The binder covers a mostly helical surface on a helix-turn-helix protein from Desulfovibrio, where an isoleucine, a tyrosine and several alanines lie among charged and polar side chains. The binder is a nanobody, and it meets this surface with its loops CDR1, CDR2 and CDR3.

Target sequence, possibly a single domain of the protein: MAEKRNKSDAFGTVLRIYRQERNLMQEQLSERVDVVRSFICTLESGKKQPSLDMVFRLAAALGVKPGELVDAVAARLAK

Starting nanobody: QVQLVETGGGLVQAGGSLRLSCVASGGTDDILKMGWFRQAPGKERDFVAGILIAVGSTYYQDSVKGRFTISRDNAKNTVYLQMNSLKPEDTAVYYCKALPFLDSRSTRVGRVWGRGTLVTVSS

Computed backbone of the complex, before any changes:
Amino acid sequence: MAEKRNKSDAFGTVLRIYRQERNLMQEQLSERVDVVRSFICTLESGKKQPSLDMVFRLAAALGVKPGELVDAVAARLAK
Amino acid sequence: QVQLVETGGGLVQAGGSLRLSCVASGGTDDILKMGWFRQAPGKERDFVAGILIAVGSTYYQDSVKGRFTISRDNAKNTVYLQMNSLKPEDTAVYYCKALPFLDSRSTRVGRVWGRGTLVTVSS
Repeated sequence: MAEKRNKSDAFGTVLRIYRQERNLMQEQLSERVDVVRSFICTLESGKKQPSLDMVFRLAAALGVKPGELVDAVAARLAK
Repeated sequence: QVQLVETGGGLVQAGGSLRLSCVASGGTDDILKMGWFRQAPGKERDFVAGILIAVGSTYYQDSVKGRFTISRDNAKNTVYLQMNSLKPEDTAVYYCKALPFLDSRSTRVGRVWGRGTLVTVSS
């Protein structure tokens, strides 16, 4: 339970960092991955874990390889 | 706040090597990723190489893969770019960049950049 929330929180933080680095609003990112804005908000707040498919789609929308997003989550958890 | 200082630029002949250093200071425990970008005259800043500080994973632009190596020394808060087999096309001002960890309360100051170091590769 706590370990699962830690990964969801870490993914949310990483997603927000990468989105903001690209000067994207949540609405703009949501449009790129064909979801509603509230779903991006839910991911960034750590309330849900993304599916593997969503990780791939978010990485493409952010212009990075999916492995970089996973590595960045690992880096956040190591801190 | 994080400050970045690049060193190691200079003039080198084609085929030569240079090693750039980027020393980070001030709040360095908050850095997620550091990297190198370059800006040739009349062009935009282009990504060169990056490293995720805590885990050591590295990423390269295709044009430099196999020739350039990014590495870190976390004890010194320093990231290096070893540039081998340099070409005139590598001539640029090289900038170090830090991508810090953000929380919901951080103001976004933008990306943290160094002032740059000039690399000139002559034919």

Residues are numbered sequentially along each chain, not by an antibody scheme. Every structure and outcome here reflects a prediction model's reading of the interface, and none was measured at the bench. Each candidate is made from, and compared with, the best design so far, called the template.

The first candidate combines L99S, L102P and R108S in CDR3. Leu99 rests on the target's Ile17 and Glu21, Leu102 touches Ile17 and makes a backbone hydrogen bond to Arg16, and Arg108 lies against Gln20 and Glu21. Predicted binding is about the same. Ser99 hydrogen-bonds to Glu21, Pro102 covers target Thr13 and Ile17, and Ser108 only grazes Gln20. The binder's Lys33 also reaches target Tyr18 and forms a salt bridge with Glu21, though near the like-charged Arg22. Gains and losses may cancel.

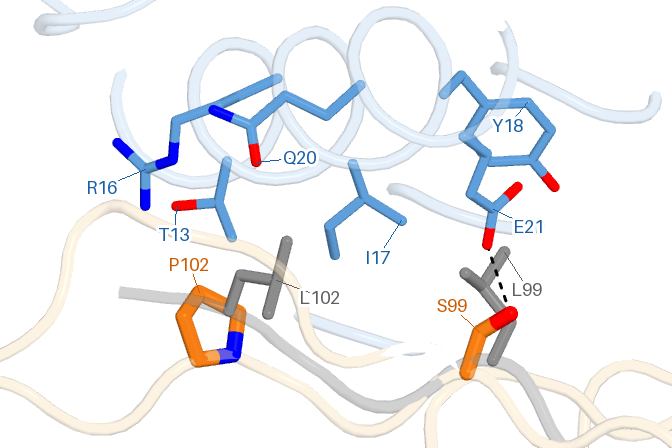
L102P and L99S near target Ile17 and Glu21, with old side chains gray, new ones orange and target residues blue. Dashes in these pictures mark polar contacts in a single prediction; the discussion ignores those that don't recur across predictions.

R111P changes a CDR3 arginine that has no lasting contact with the target. The ranking holds level. Proline finds no steady partner either, and the starting design remains the template.

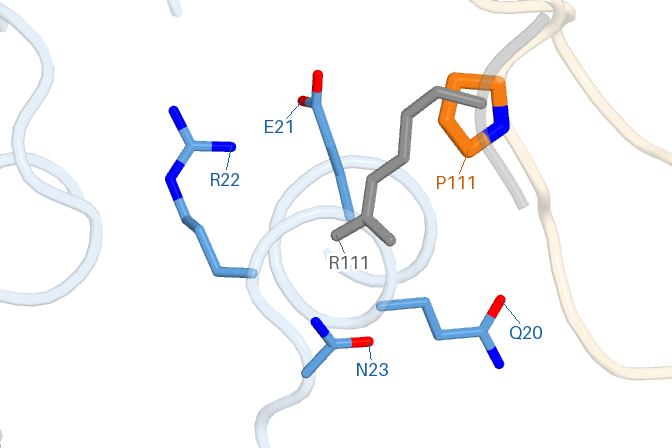
R111P beside target Gln20, Glu21 and Asn23.

Next come A54G in CDR2 and P100I and R108Y in CDR3. Ala54 sits on the target's Ala75, Pro100 brushes Ile17, and Arg108 meets Gln20 and Glu21. The result is a large predicted loss. The nanobody can no longer be placed reliably, so neither a contact nor a single substitution can be blamed.

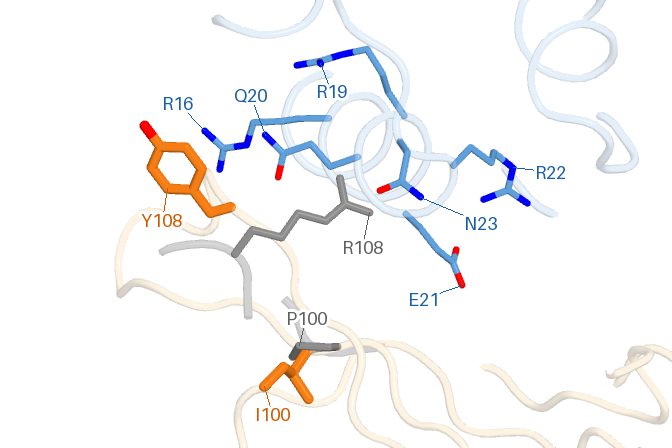
R108Y and P100I laid onto the template's pose, with target Arg16, Gln20 and Glu21.

P100Y alone replaces the proline that skims target Ile17. This candidate ranks lower, and its position on the target is uncertain. Both candidates lacking Pro100 fare poorly, so its rigid ring may help shape CDR3 despite making little contact.

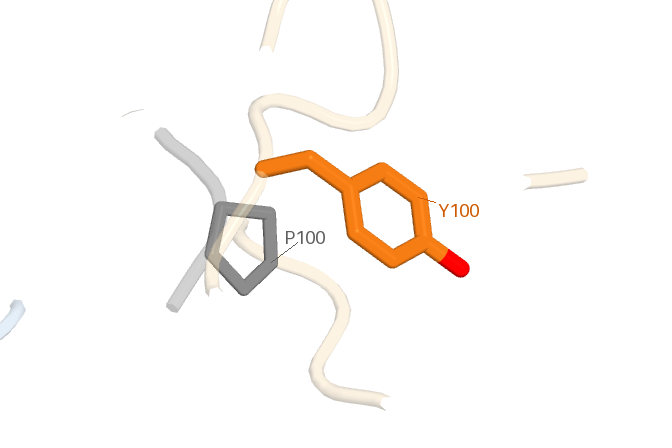
P100Y, with no target residue close enough to be drawn.

L52I in CDR2 is tried with L102P and V109I in CDR3. Leu52 lies on the target's Asp71 and Ala72, Leu102 engages Arg16 and Ile17, and Val109 has no regular partner. The modelled interface improves, and all three substitutions enter the template. Ile52 keeps the leucine's contacts, Pro102 stays on Ile17, and Ile109 spreads over target Ile17, Gln20 and Glu21, with a backbone hydrogen bond to Gln20. Elsewhere in the binder, Phe101 reaches Ile17, Lys33 again pairs with Glu21 near Arg22, and Asp29 loses a backbone hydrogen bond to target Lys79. Fuller burial of the hydrophobic Ile17 plausibly helps, but this candidate alone cannot divide the credit.

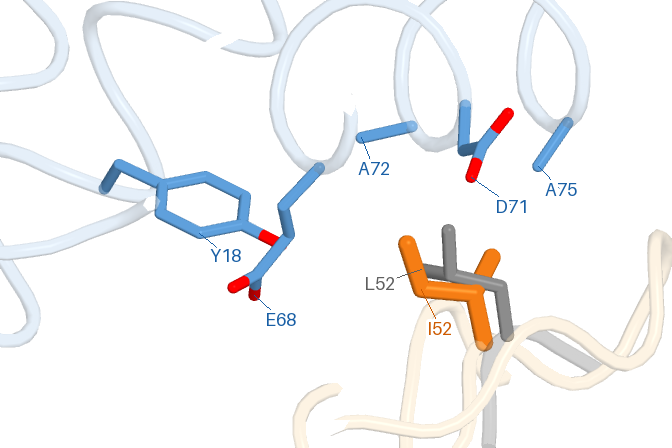
L52I beside target Asp71 and Ala72.

L32I, S57R and S106T alter CDR1, CDR2 and CDR3 respectively. Leu32 spans the target's Ile17 and Ala72, Ser57 hydrogen-bonds to Asp71, and Ser106 makes no persistent contact. Predicted binding is far weaker, with no dependable structure to inspect. Branching closer to the backbone at position 32, or added bulk at 57, could spoil the fit.

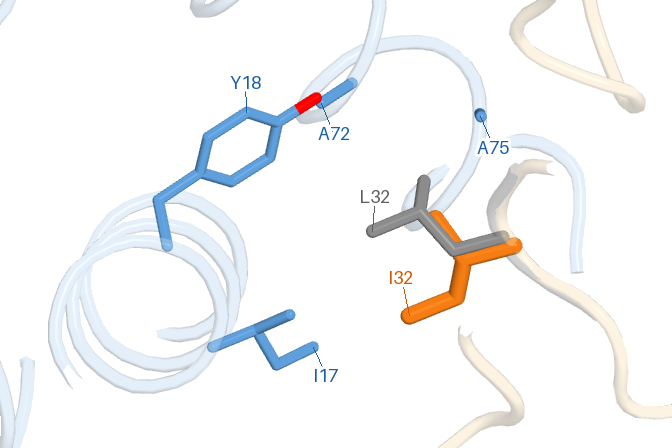
L32I laid onto the template's pose, near target Ile17 and Ala72.

S57G removes the CDR2 side chain that leans on and hydrogen-bonds to target Asp71. The prediction is essentially unchanged, and the template keeps its serine. Glycine hardly reaches Asp71, which suggests that this hydrogen bond is dispensable.

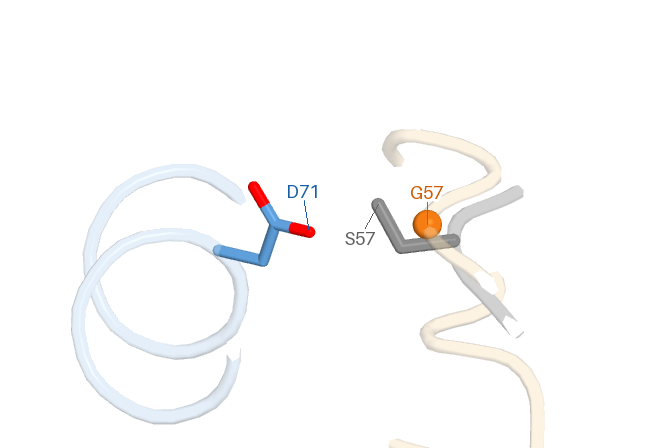
S57G beside target Asp71.

Y59L replaces a CDR2 tyrosine that lies against the target's Glu68 and also hydrogen-bonds to Asp71. The modelled interface deteriorates sharply. Leucine still touches Glu68 but has no hydroxyl to offer Asp71, and the binder's Asp30 loses its salt bridge to target Lys79. Tyrosine's bond to Asp71, perhaps together with its ring, appears to matter much more than the serine's.

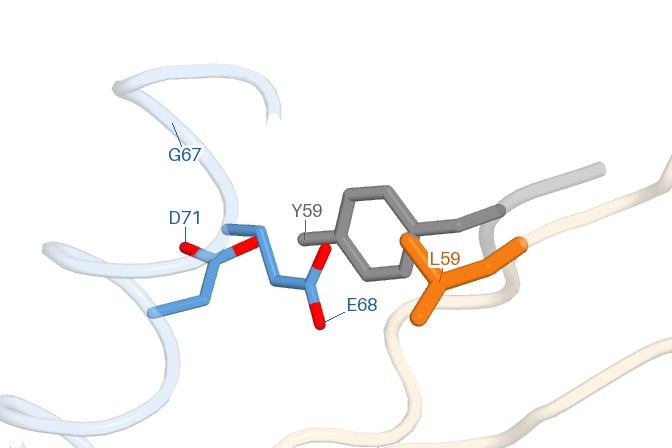
Y59L with target Gly67, Glu68 and Asp71.

R111I returns to Arg111 in CDR3, which in the current template hydrogen-bonds to the target's Asn23 and the backbone of Gln20. It brings a large predicted gain and is carried forward. Ile111 trades those bonds for packing against target Glu21. Exposed hydrogen bonds compete with water, so covering the carbon stem of a glutamate may be worth more. The earlier proline, in a different template, also removed the charge but gained no such contact.

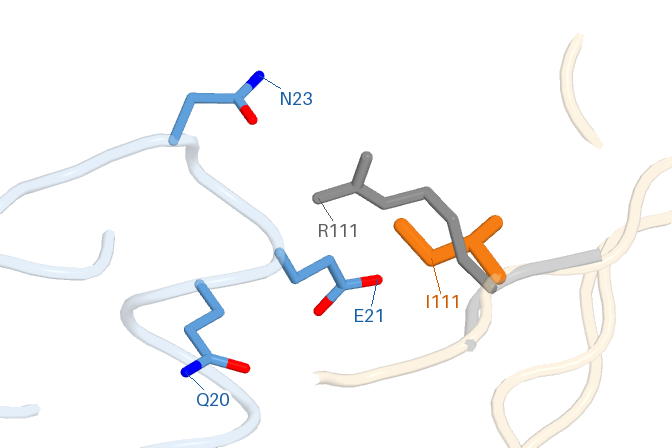
R111I with target Gln20, Glu21 and Asn23.

T107L changes a CDR3 threonine that touches target Arg16 and makes backbone hydrogen bonds to Arg16 and Gln20. The candidate ranks alongside the template and is not kept. Leucine retains the packing against Arg16 and the bond to Gln20, so side-chain identity seems to count for little here.

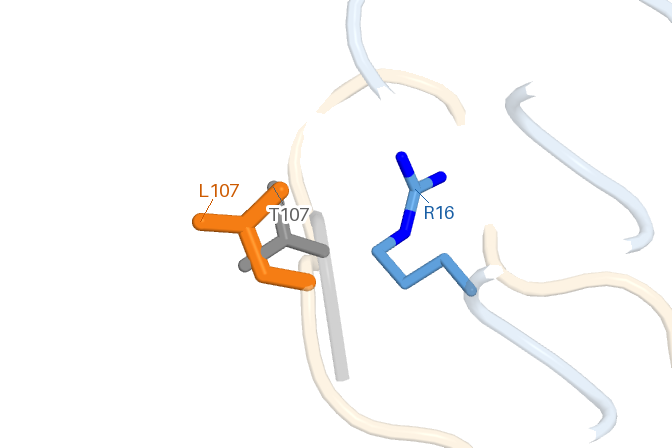
T107L beside target Arg16.

V55T and Y59R in CDR2 arrive with L99F in CDR3. Val55 covers the target's Asp71, Ala74 and Ala75, Tyr59 holds Glu68 and Asp71, and Leu99 sits on Ile17 and Glu21. This is expected to be a much weaker binder, and no trustworthy arrangement emerges. Arginine might seem suited to an acidic patch, but any benefit could be outweighed by losing the tyrosine, adding polarity over the alanines or crowding position 99.

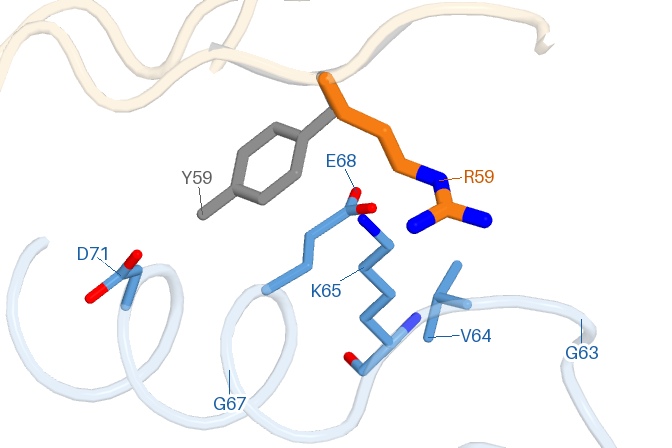
Y59R laid onto the template's pose, near target Glu68 and Asp71.

R108E reverses the charge of a CDR3 residue that by now only brushes target Gln20. There is no clear predicted gain or loss, and the template stands. Glutamate is just as peripheral, which probably explains the indifference to charge.

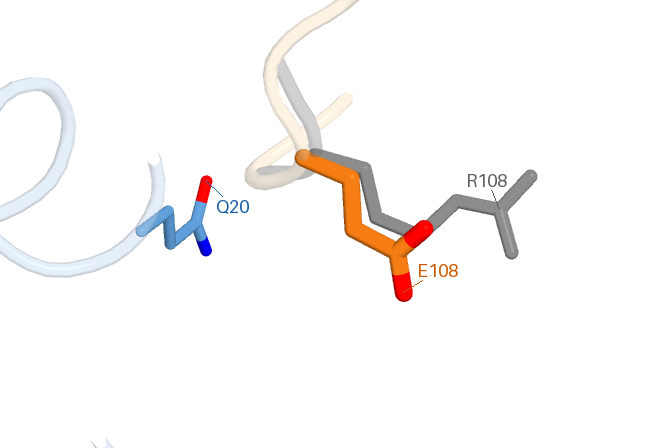
R108E beside target Gln20.

Another candidate carries Y59F, F101D and R108K. Tyr59 engages the target's Glu68 and Asp71, Phe101 in CDR3 nestles among Ile17, Ala75, Arg76 and Lys79, and Arg108 grazes Gln20. Predicted binding is weaker. Asp101 forms salt bridges with Arg76 and Lys79 but leaves Ile17 and Ala75, Phe59 lacks the bond to Asp71, and Lys108 remains marginal. The new charge pairs apparently cannot repay the lost hydrophobic contact, the missing hydroxyl, or both.

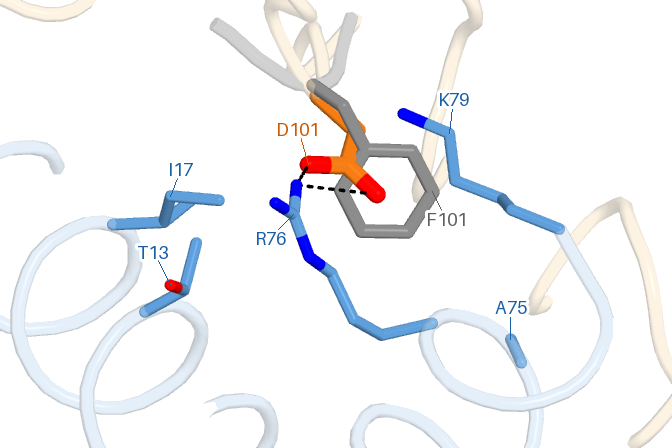
F101D with target Ile17, Ala75, Arg76 and Lys79.

I52H and A54Q in CDR2 are combined with F101Y. Ile52 contacts the target's Glu68, Asp71 and Ala72, Ala54 meets Ala75, and Phe101 stretches from Ile17 to Lys79. The candidate ranks far lower and cannot be positioned with confidence. Each new side chain is larger and more polar, which may be a poor match for close packing around the target's alanines.

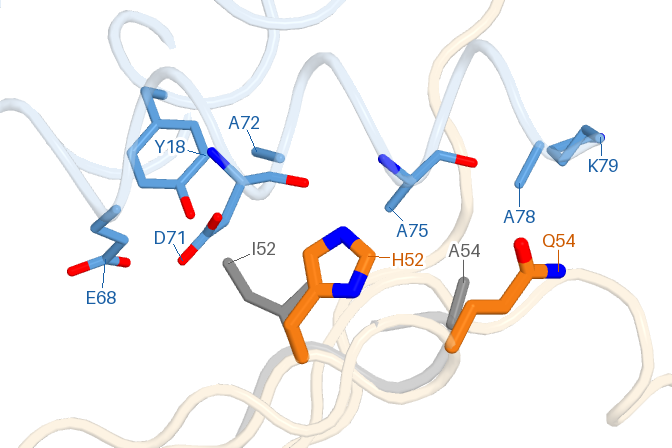
I52H and A54Q laid onto the template's pose, near target Asp71, Ala72 and Ala75.

F101S, on its own, removes the ring that touches target Ile17, Ala75, Arg76 and Lys79. A predicted loss follows. Ser101 and the backbone of Pro102 hydrogen-bond to Arg76, while the binder's Lys33 lets go of target Tyr18 and Glu21. As with aspartate, polar contacts seem an inadequate replacement for a broad hydrophobic surface.

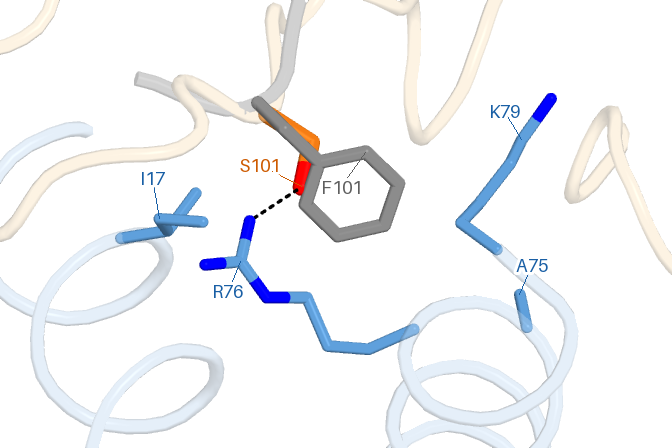
F101S with target Ile17, Ala75, Arg76 and Lys79.

P102L restores the original CDR3 leucine in place of the proline resting on target Ile17. Predicted binding becomes far weaker. Leucine touches both Arg16 and Ile17, and binder Ser106 gains a backbone hydrogen bond to Arg16, yet Lys33 again loses target Tyr18 and Glu21. The local contacts do not explain the drop. Proline may set a loop shape that lets Lys33 reach Glu21, since that salt bridge appears in both candidates that introduce it.

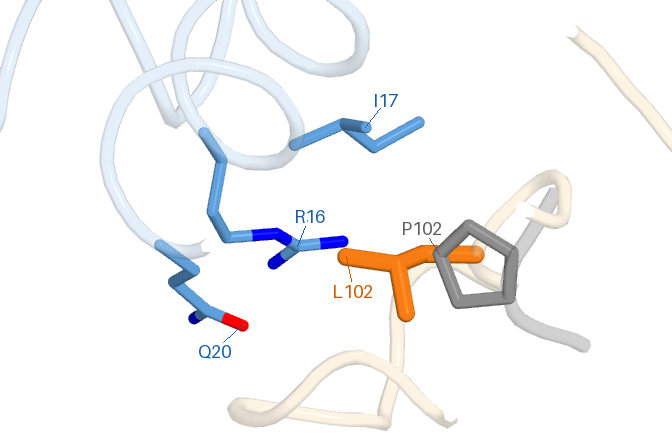
P102L with target Arg16, Ile17 and Gln20.

L32F, I52N and T107L place a substitution in each loop. Leu32 bridges the target's Ile17 and Ala72, Ile52 lies on Glu68, Asp71 and Ala72, and Thr107 bonds to Arg16 and Gln20. The modelled interface deteriorates badly, leaving no reliable placement. T107L is tolerated alone, so the likelier causes are bulk at position 32, polarity at 52, or both.

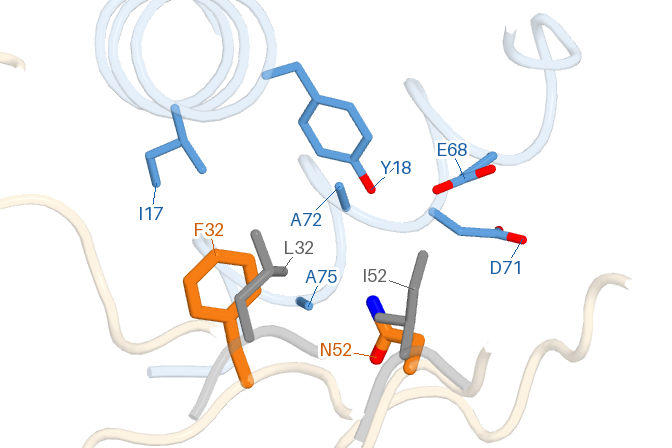
I52N and L32F laid onto the template's pose, near target Ile17, Tyr18 and Ala72.

S57G is now tried on the template containing Ile111, where Ser57 still hydrogen-bonds to target Asp71. This time the candidate ranks higher and is adopted. Gly57 scarcely meets Asp71, but the binder's Tyr59 now settles against target Gly67 and hydrogen-bonds to its backbone. Glycine may give the tyrosine room or flexibility to shift. Because the same substitution is neutral in the earlier template, the benefit seems to depend on context.

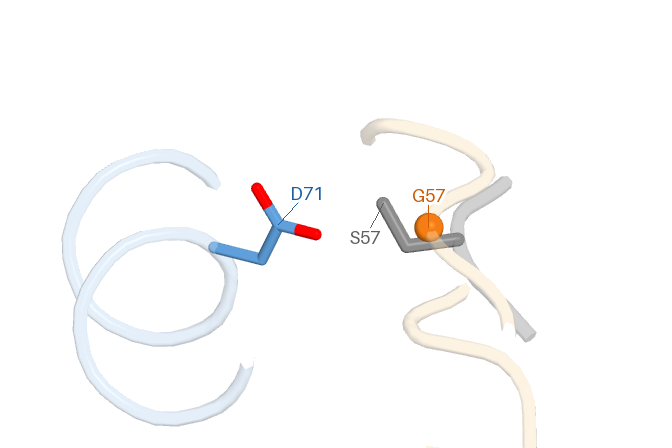
S57G next to target Asp71.

The best design overall carries L52I, S57G, L102P, V109I and R111I. Its interface is predicted with confidence, and it is expected to be a much stronger binder than the starting nanobody.

Final sequence: QVQLVETGGGLVQAGGSLRLSCVASGGTDDILKMGWFRQAPGKERDFVAGIIIAVGGTYYQDSVKGRFTISRDNAKNTVYLQMNSLKPEDTAVYYCKALPFPDSRSTRIGIVWGRGTLVTVSS

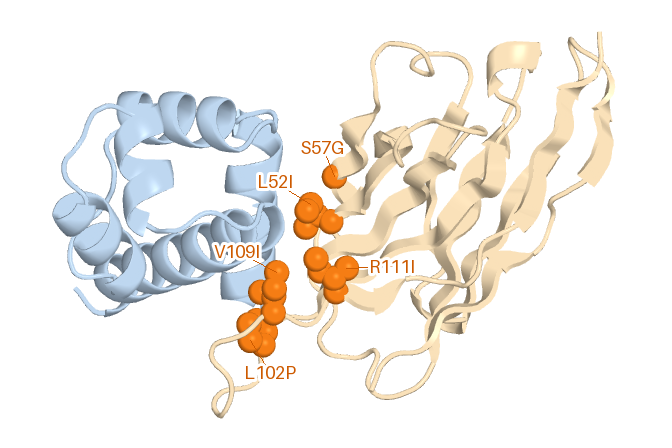
The final complex, with the target pale blue, the binder pale orange and side chains that differ from the start as orange spheres.

The predictions favor a binder that covers the target's Ile17, Ala72 and Ala75 with well-fitted hydrophobic side chains: Leu32, Ile52, Ala54, Leu99, Phe101, Pro102 and Ile109, with Val55 alongside. Single substitutions give the clearest support to phenylalanine at 101, proline at 102, isoleucine at 111 against target Glu21, and tyrosine at 59 bonded to target Asp71, with glycine at 57 helping in the final setting. Around this core, the modelled salt bridges join binder Lys33 to Glu21 and Glu68, binder Lys97 to Glu21, and binder Asp30 to Lys79, although none of these binder residues is varied. Positions 107 and 108 tolerate some change. The predictions disfavor replacing Pro100, Pro102 or Tyr59, and exchanging the Phe101 ring for polar contacts. They also argue against added bulk or polarity at positions 32, 52, 54, 55 and 99, though that warning rests only on combined substitutions.